Ranking nanobody variants against a Paenibacillus metal-dependent hydrolase

The target was a metal-dependent hydrolase from Paenibacillus. The site consisted mostly of loops, with a few strand residues, and mixed aromatic and aliphatic side chains with polar and charged ones. All structures and binding outcomes here were computed predictions, and none was measured in an assay.

Target sequence: MVILPETAAESLAIRFMTYNIQHGMGMDASIDIERTAAVIADAGPDVVFLQEVDRFVSRSGGADQIKRLAELTGLPHAEFGRSIDLDGGEYGNGILSRYPLRRLALLELPGEEPRSALVCRAELSSDPEARQELHLIATHLDYGSERCQLDSALSIRQASKLWRGAPAVLGGDFNAMPGSSVLQELQNGEWRAAPGGLGIPTYPSTKPLCQIDYLLLNHSARWGETSVQAWTEREASDHLPLIMDAVLHF

Starting nanobody (VHH): EVQLLESGGGEVQPGGSLRLSCAASGFTFSIARMSWYRQAPGKQREWVSEIASFDVTRYAESVKGRFTISRDNAKNTLYLQMSSLRAEDTAVYYCAKVLVGSPFGLASHWGQGTLVTVKP

Backbone model:
Amino acid sequence: MVILPETAAESLAIRFMTYNIQHGMGMDASIDIERTAAVIADAGPDVVFLQEVDRFVSRSGGADQIKRLAELTGLPHAEFGRSIDLDGGEYGNGILSRYPLRRLALLELPGEEPRSALVCRAELSSDPEARQELHLIATHLDYGSERCQLDSALSIRQASKLWRGAPAVLGGDFNAMPGSSVLQELQNGEWRAAPGGLGIPTYPSTKPLCQIDYLLLNHSARWGETSVQAWTEREASDHLPLIMDAVLHF
Amino acid sequence: EVQLLESGGGEVQPGGSLRLSCAASGFTFSIARMSWYRQAPGKQREWVSEIASFDVTRYAESVKGRFTISRDNAKNTLYLQMSSLRAEDTAVYYCAKVLVGSPFGLASHWGQGTLVTVKP
Repeated sequence: MVILPETAAESLAIRFMTYNIQHGMGMDASIDIERTAAVIADAGPDVVFLQEVDRFVSRSGGADQIKRLAELTGLPHAEFGRSIDLDGGEYGNGILSRYPLRRLALLELPGEEPRSALVCRAELSSDPEARQELHLIATHLDYGSERCQLDSALSIRQASKLWRGAPAVLGGDFNAMPGSSVLQELQNGEWRAAPGGLGIPTYPSTKPLCQIDYLLLNHSARWGETSVQAWTEREASDHLPLIMDAVLHF
Repeated sequence: EVQLLESGGGEVQPGGSLRLSCAASGFTFSIARMSWYRQAPGKQREWVSEIASFDVTRYAESVKGRFTISRDNAKNTLYLQMSSLRAEDTAVYYCAKVLVGSPFGLASHWGQGTLVTVKP
């Protein structure tokens, strides 16, 4: 009797990055999206959460920055989440991905500057029967109001019906320290930082003093080994990129 | 209510120096992103410099090395130290509280301005 090979249970190692790119402006006050793309490419992420992305804004040469970054980094799937209209164009958050993306929602979040959270679903397998999906939430929270930050955390919690406990990663600039009420509120819910993922200074890039950029995992999913580090590019933005390597089990 | 009041403008000779001040009230000054702008006669308003949290600073190319932005959080005051002044620096200078970062971001509030004149 021939025993047919069993289809193995799948796991996947994924590198995530969150990066506030300040519309491509470096510490030299020059806007240069090719420099931004080089930083991303050198780090080699599979998925990037971006904040402060311009589209069709005159200060950045009228470029569609999310499209340019996808082209220049070789991450072919991109989605953009508008936060505000700016100078004839748009400004907001983005996701770049090695995996196909579907936009599920754009959440409006409170702030003196209008804020948003972009919710996407990534398809991790070409076989739709496998149902290997990963939910991605990119955001940039208000910096001046604890209440706005907390209300934003509640809005993200309410949106969790979009993934219903399936694997999810929340990436962004929270404008808040690890001990903040917004970080506590998120971690009282479904979100957690990977071990060692808190207390990594990301801002300011030239002399990092505090962590305000985060990558959070939903604890209901089967996450295996993880590691978290700041990428030490200090000049291409006023933030450092934050990198998380994570193994996902299906 | 946000209030911004510039002072320190005046007439100077080429190569001279001035220090502009902006007294701020009605918001948490220490965490605000603050900028200086200027407007020469007959020209559009242009960005000059910005200071953000942790005193991260940026400068327009035309003023790098000559102008220094700083602030005193205890006095809620923003400064622009200008040196090696040129005729092209003649303008009304404005203090701004900024929502979207420079350059050419979205300012939420402006001061009324202070005139700097560099004599020929």

Numbering is sequential along each chain. In the starting model, the binder's CDR2 spanned the target's Q22 to A29 loop and a patch of Y203, P204, L209 and C210. CDR3 reached target H23, R59, Y91 and E112, among others. Each mutant was built on the current lead and compared with it, beginning with this design.

The V100->P mutant was predicted to bind the target far worse. The CDR3 valine had rested against target Y91, and with proline there was no reliable model of the complex. Proline restricts the backbone and removes its amide hydrogen, so it may have distorted the loop.

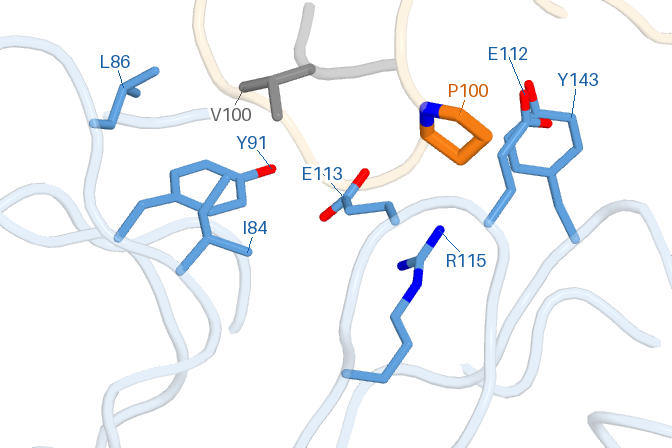
V100->P laid onto the earlier design's pose, with the old side chain gray, the new one orange and target residues, including Y91, E112 and E113, blue. Here and below, any dashes link polar atoms that lie close in one sampled model; some don't hold up in repeat predictions, and the text doesn't count them.

With the current lead as the baseline, A52->S sharply lowered predicted affinity. This CDR2 alanine had only grazed target Y203, yet the serine mutant could not be placed with confidence. A hydroxyl may be costly in a confined spot, but so slight a contact did not explain the loss.

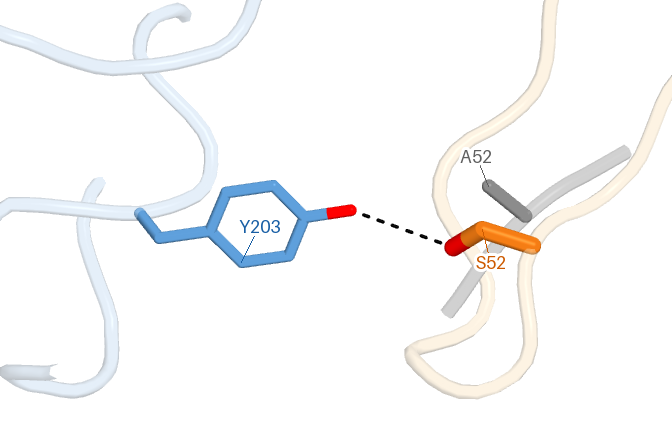
A52->S beside target Y203.

Adding S102->F to the binder was expected to make binding much weaker. The CDR3 serine had hydrogen bonded through its backbone to target H23, and the mutant had no convincing bound arrangement. The loop probably lacked room for a phenyl ring.

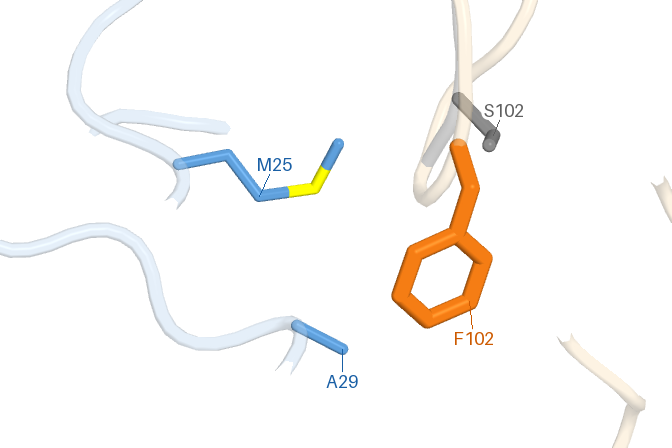
S102->F with target M25 and A29.

The modeling suggested that I31->W greatly loosened binding. The isoleucine, in CDR1, had lightly brushed target Y143 and G144, while the tryptophan mutant's placement was uncertain. A light contact need not mean spare space, and the indole may have been too large.

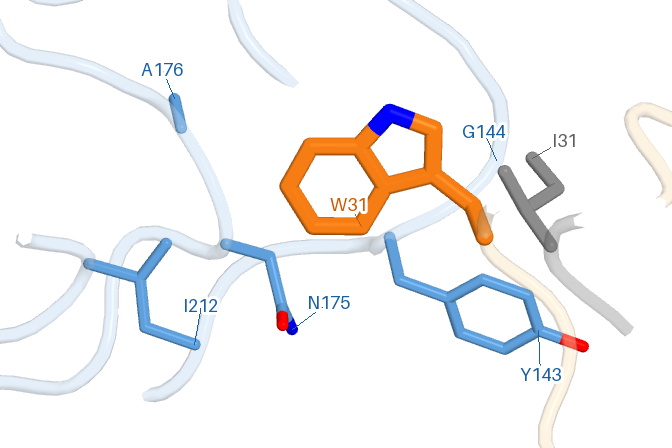
I31->W near target Y143, G144 and N175.

The V56->L mutant was computed to bind far worse. V56 in CDR2 had sat against target P204, and leucine gave no dependable complex. Both are hydrophobic, but leucine reaches farther and branches one carbon later, which suggested that shape mattered here.

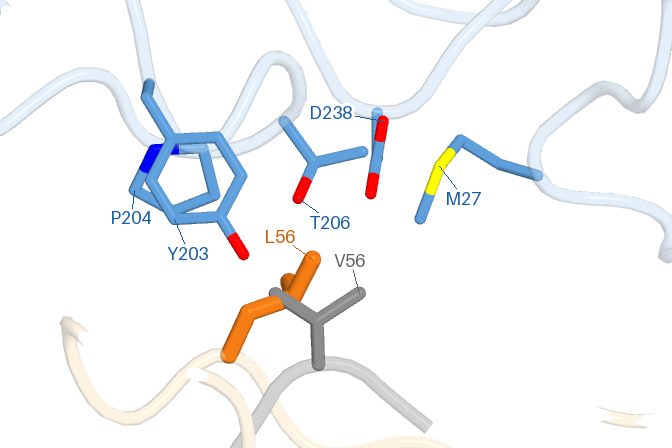
V56->L among target M27, Y203 and P204.

Relative to the current lead, S53->R raised predicted affinity, and this mutant became the current lead. The CDR2 serine had lain against target Y203 and made a backbone hydrogen bond to it. Arginine kept the packing without that bond and formed no salt bridge. Its long side chain may have covered the tyrosine better, although the contacts did not clearly account for the gain.

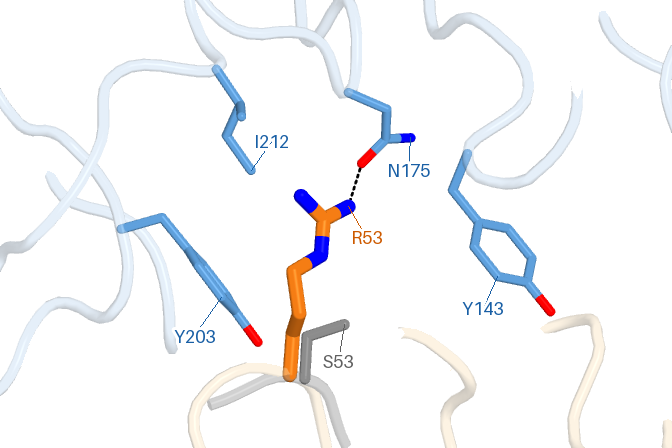
S53->R with target Y143, N175 and Y203.

Adding V100->P to the R53 background was predicted to make binding much weaker. Here the valine had both contacted target Y91 and formed a backbone hydrogen bond to target E113. Proline again left the complex unresolved, consistent with a need for an ordinary backbone at this position.

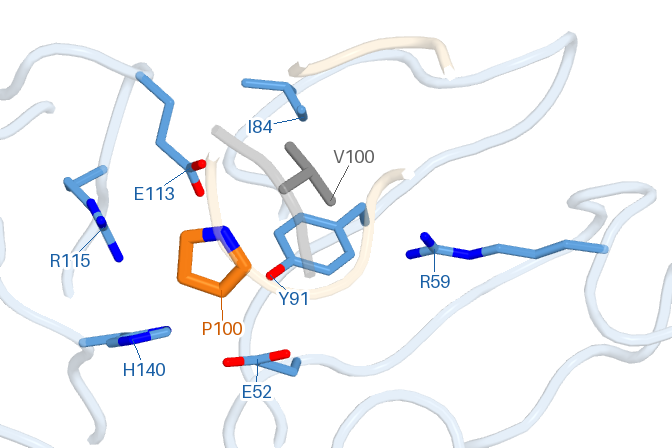
V100->P laid onto the earlier design's pose, near target R59, Y91 and E113.

The model indicated that R58->L loosened binding severely. The binder's R58, in CDR2, had hydrogen bonded to target Q22 and the G26 backbone, lain along M25, M27 and A29, and formed a salt bridge with D238. The mutant had no trustworthy placement. Leucine offers hydrophobic surface but none of that polar chemistry, which was a likely reason.

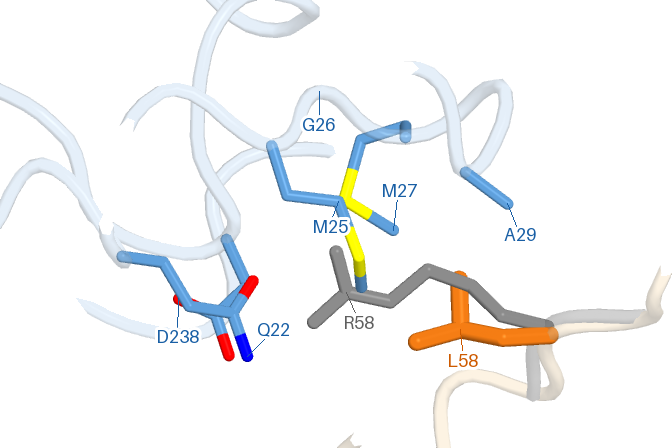
R58->L laid onto the earlier design's pose, with target Q22, G26, M27 and D238.

The V56->A mutant was predicted to bind far worse. Valine's contact with target P204 gave way to an uncertain complex. Alanine was presumably too short to fill the space, and together with the leucine result this pointed to a narrow size preference.

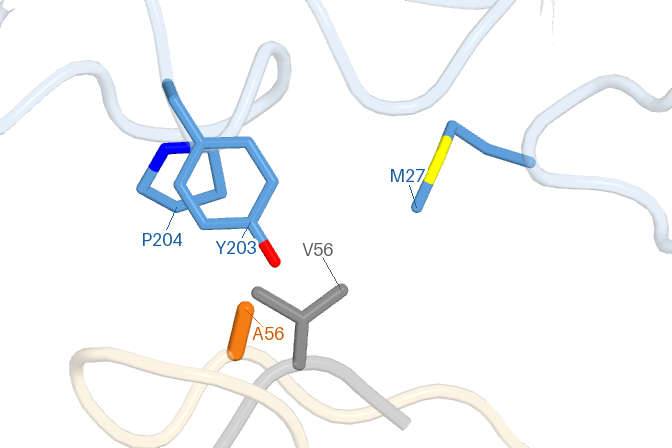
V56->A beside target M27, Y203 and P204.

Against the current lead, R58->K steeply lowered computed affinity. Lysine preserved the positive charge, but no reliable binding mode emerged. Arginine's flat guanidinium group donates hydrogen bonds in several directions, and lysine's amine probably could not serve target Q22, G26 and D238 together.

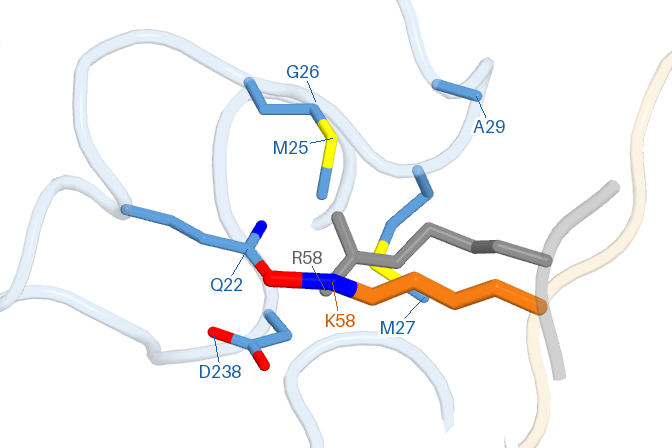
R58->K with target Q22, G26 and D238.

Adding G101->S was expected to make binding tighter, and it joined R53 in the current lead. This CDR3 position kept its backbone hydrogen bond to target R59, while serine added packing against target Y91 and bonded to target E113 through both side chain and backbone. These additions apparently outweighed the loss of a hydrogen bond from the binder's framework K64 to the backbone of target D28.

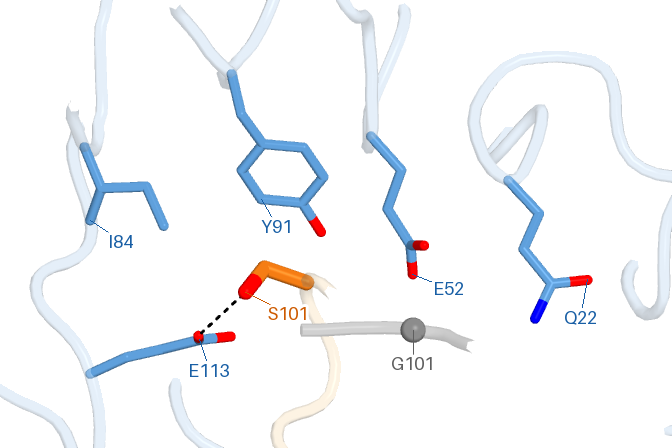
G101->S among target Q22, Y91 and E113.

The modeled complex suggested that V100->I left binding about the same, so valine stayed. In the current lead, the valine had leaned on target Y143, whereas isoleucine only skimmed target E113. The position seemed to tolerate another beta-branched hydrophobic residue without profiting from the extra carbon.

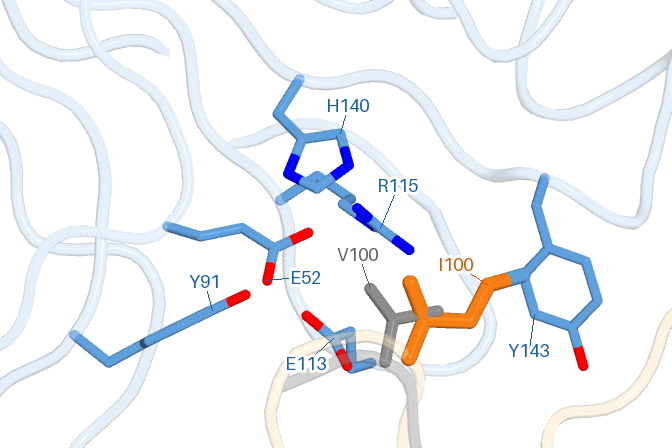
V100->I near target Y91, E113 and Y143.

The R53->Y mutant was modeled as a far worse binder. The arginine had by then been making a backbone hydrogen bond to target Y203, and tyrosine gave no credible complex. Since both serine and arginine had been accommodated, a rigid ring may have been the difficulty, though a backbone contact alone could not establish that.

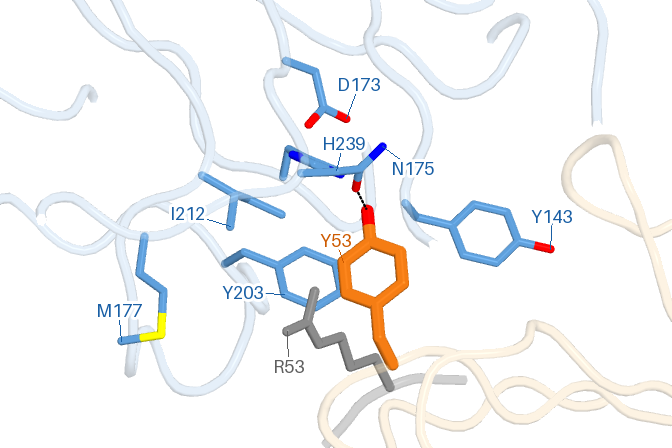
R53->Y with target Y143, M177 and Y203.

Compared with the current lead, S101->R lowered predicted affinity. Arginine retained the backbone bond to target R59, pressed against target Q22 and formed salt bridges with target E52 and D238, but gave up serine's contacts with Y91 and E113. Elsewhere, binder V100 gained packing with target E113, and binder S108 a hydrogen bond to target E112. The cost of burying a large charged group may have exceeded what the new interactions returned.

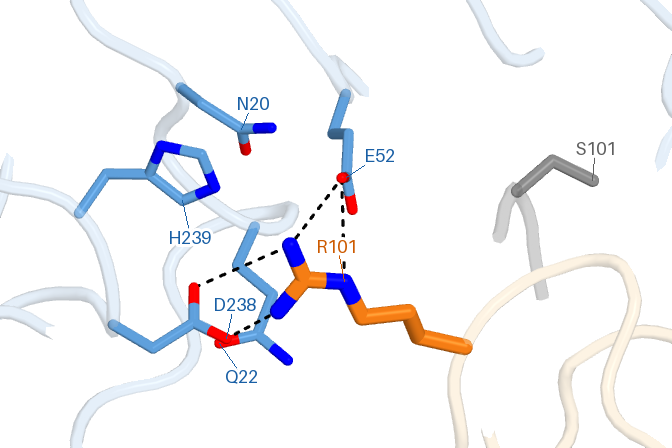
S101->R near target Q22, E52 and D238, with the old binder laid onto the new pose.

Introducing S102->G was predicted to make binding tighter, and it was carried forward with R53 and S101. Serine had been only marginally in contact with target R59 and L86, and glycine was similarly peripheral to target M25 and R59. The larger changes came elsewhere: binder R58 regained its salt bridge with target D238, binder K64 recovered its bond to the target D28 backbone, and binder K97 gained a hydrogen bond to target Y143. Meanwhile, binder R53 lost its backbone bond to target Y203, and binder P103 came off target M25. Glycine's small size and flexibility may have let CDR3 settle better, which would also fit the poor result for phenylalanine.

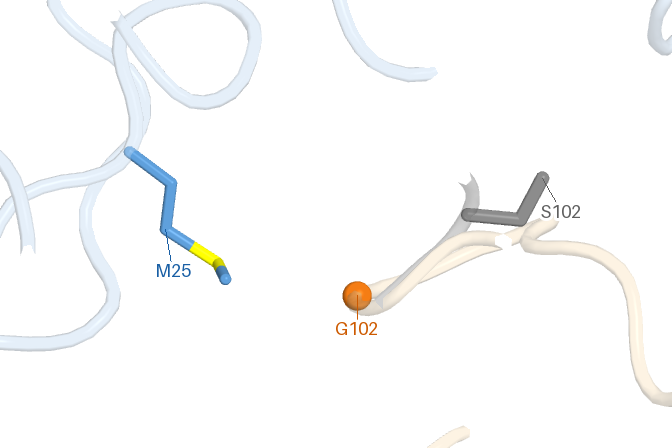
S102->G beside target M25, with the old binder laid onto the new pose.

In the modeled complex, L99->Y loosened binding versus the current lead. The CDR3 leucine had lain across target E112 and E113. Tyrosine kept E113 but exchanged E112 for target I84. Binder L106 also picked up target L86, while binder R58 lost its salt bridge to target D238. The larger ring may have shifted the binder enough to disturb that distant interaction.

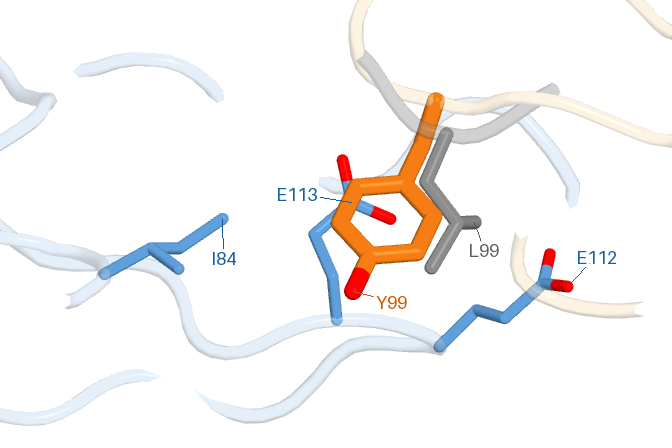
L99->Y with target I84, E112 and E113.

The V56->A mutant of this lead was predicted to bind far worse. Valine had still been seated against target P204, and trimming it again left no reliable placement. The intervening CDR3 mutations had apparently not made that contact dispensable.

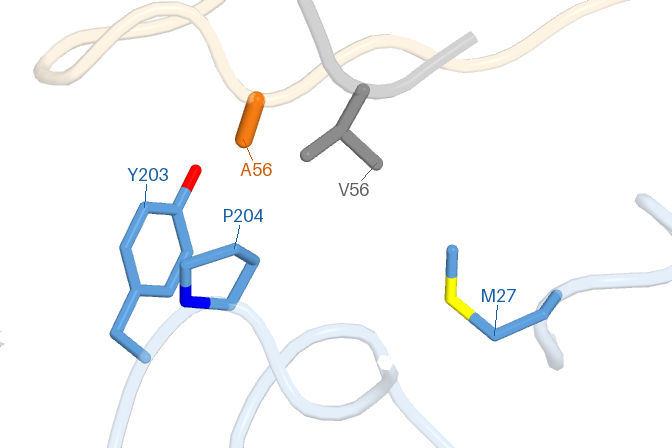
V56->A near target M27, Y203 and P204.

The best design of the series was S53->R + G101->S + S102->G. It was predicted to bind far better than the start, with a confidently modeled interface.

Final sequence: EVQLLESGGGEVQPGGSLRLSCAASGFTFSIARMSWYRQAPGKQREWVSEIARFDVTRYAESVKGRFTISRDNAKNTLYLQMSSLRAEDTAVYYCAKVLVSGPFGLASHWGQGTLVTVKP

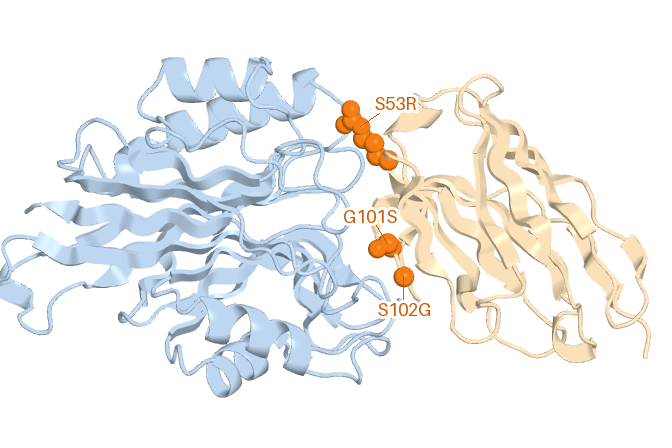
The whole final complex, with the target pale blue, the binder pale orange and the side chains that differ from the start as orange spheres.

Overall, the predictions favored a closely fitted CDR2. Binder position 58 needed arginine to engage target Q22, G26 and D238, and position 56 preferred valine against target P204. Arginine was also the best residue tried at 53, although it made no clear contact in the final model. Binder F54 covered target Y203, P204, L209 and C210, but it was never mutated, so its importance was inferred only from the structure. The same held for binder R33 and K97, which paired with target D238 and E112 respectively, and for framework W47 and K64, which met target A29 and D28.

In CDR3, the predictions favored leucine at 99 against target E112 and E113, valine or isoleucine at 100, and glycine at 102. At 101 they favored a small polar serine, which ended up bonded to target Q22 and, through its backbone, R59. They disfavored proline at 100, serine at 52, leucine or alanine at 56, leucine or lysine at 58, and the aromatic residues tried at 31, 53, 99 and 102. Arginine at 101 was also disfavored, despite the salt bridges it formed.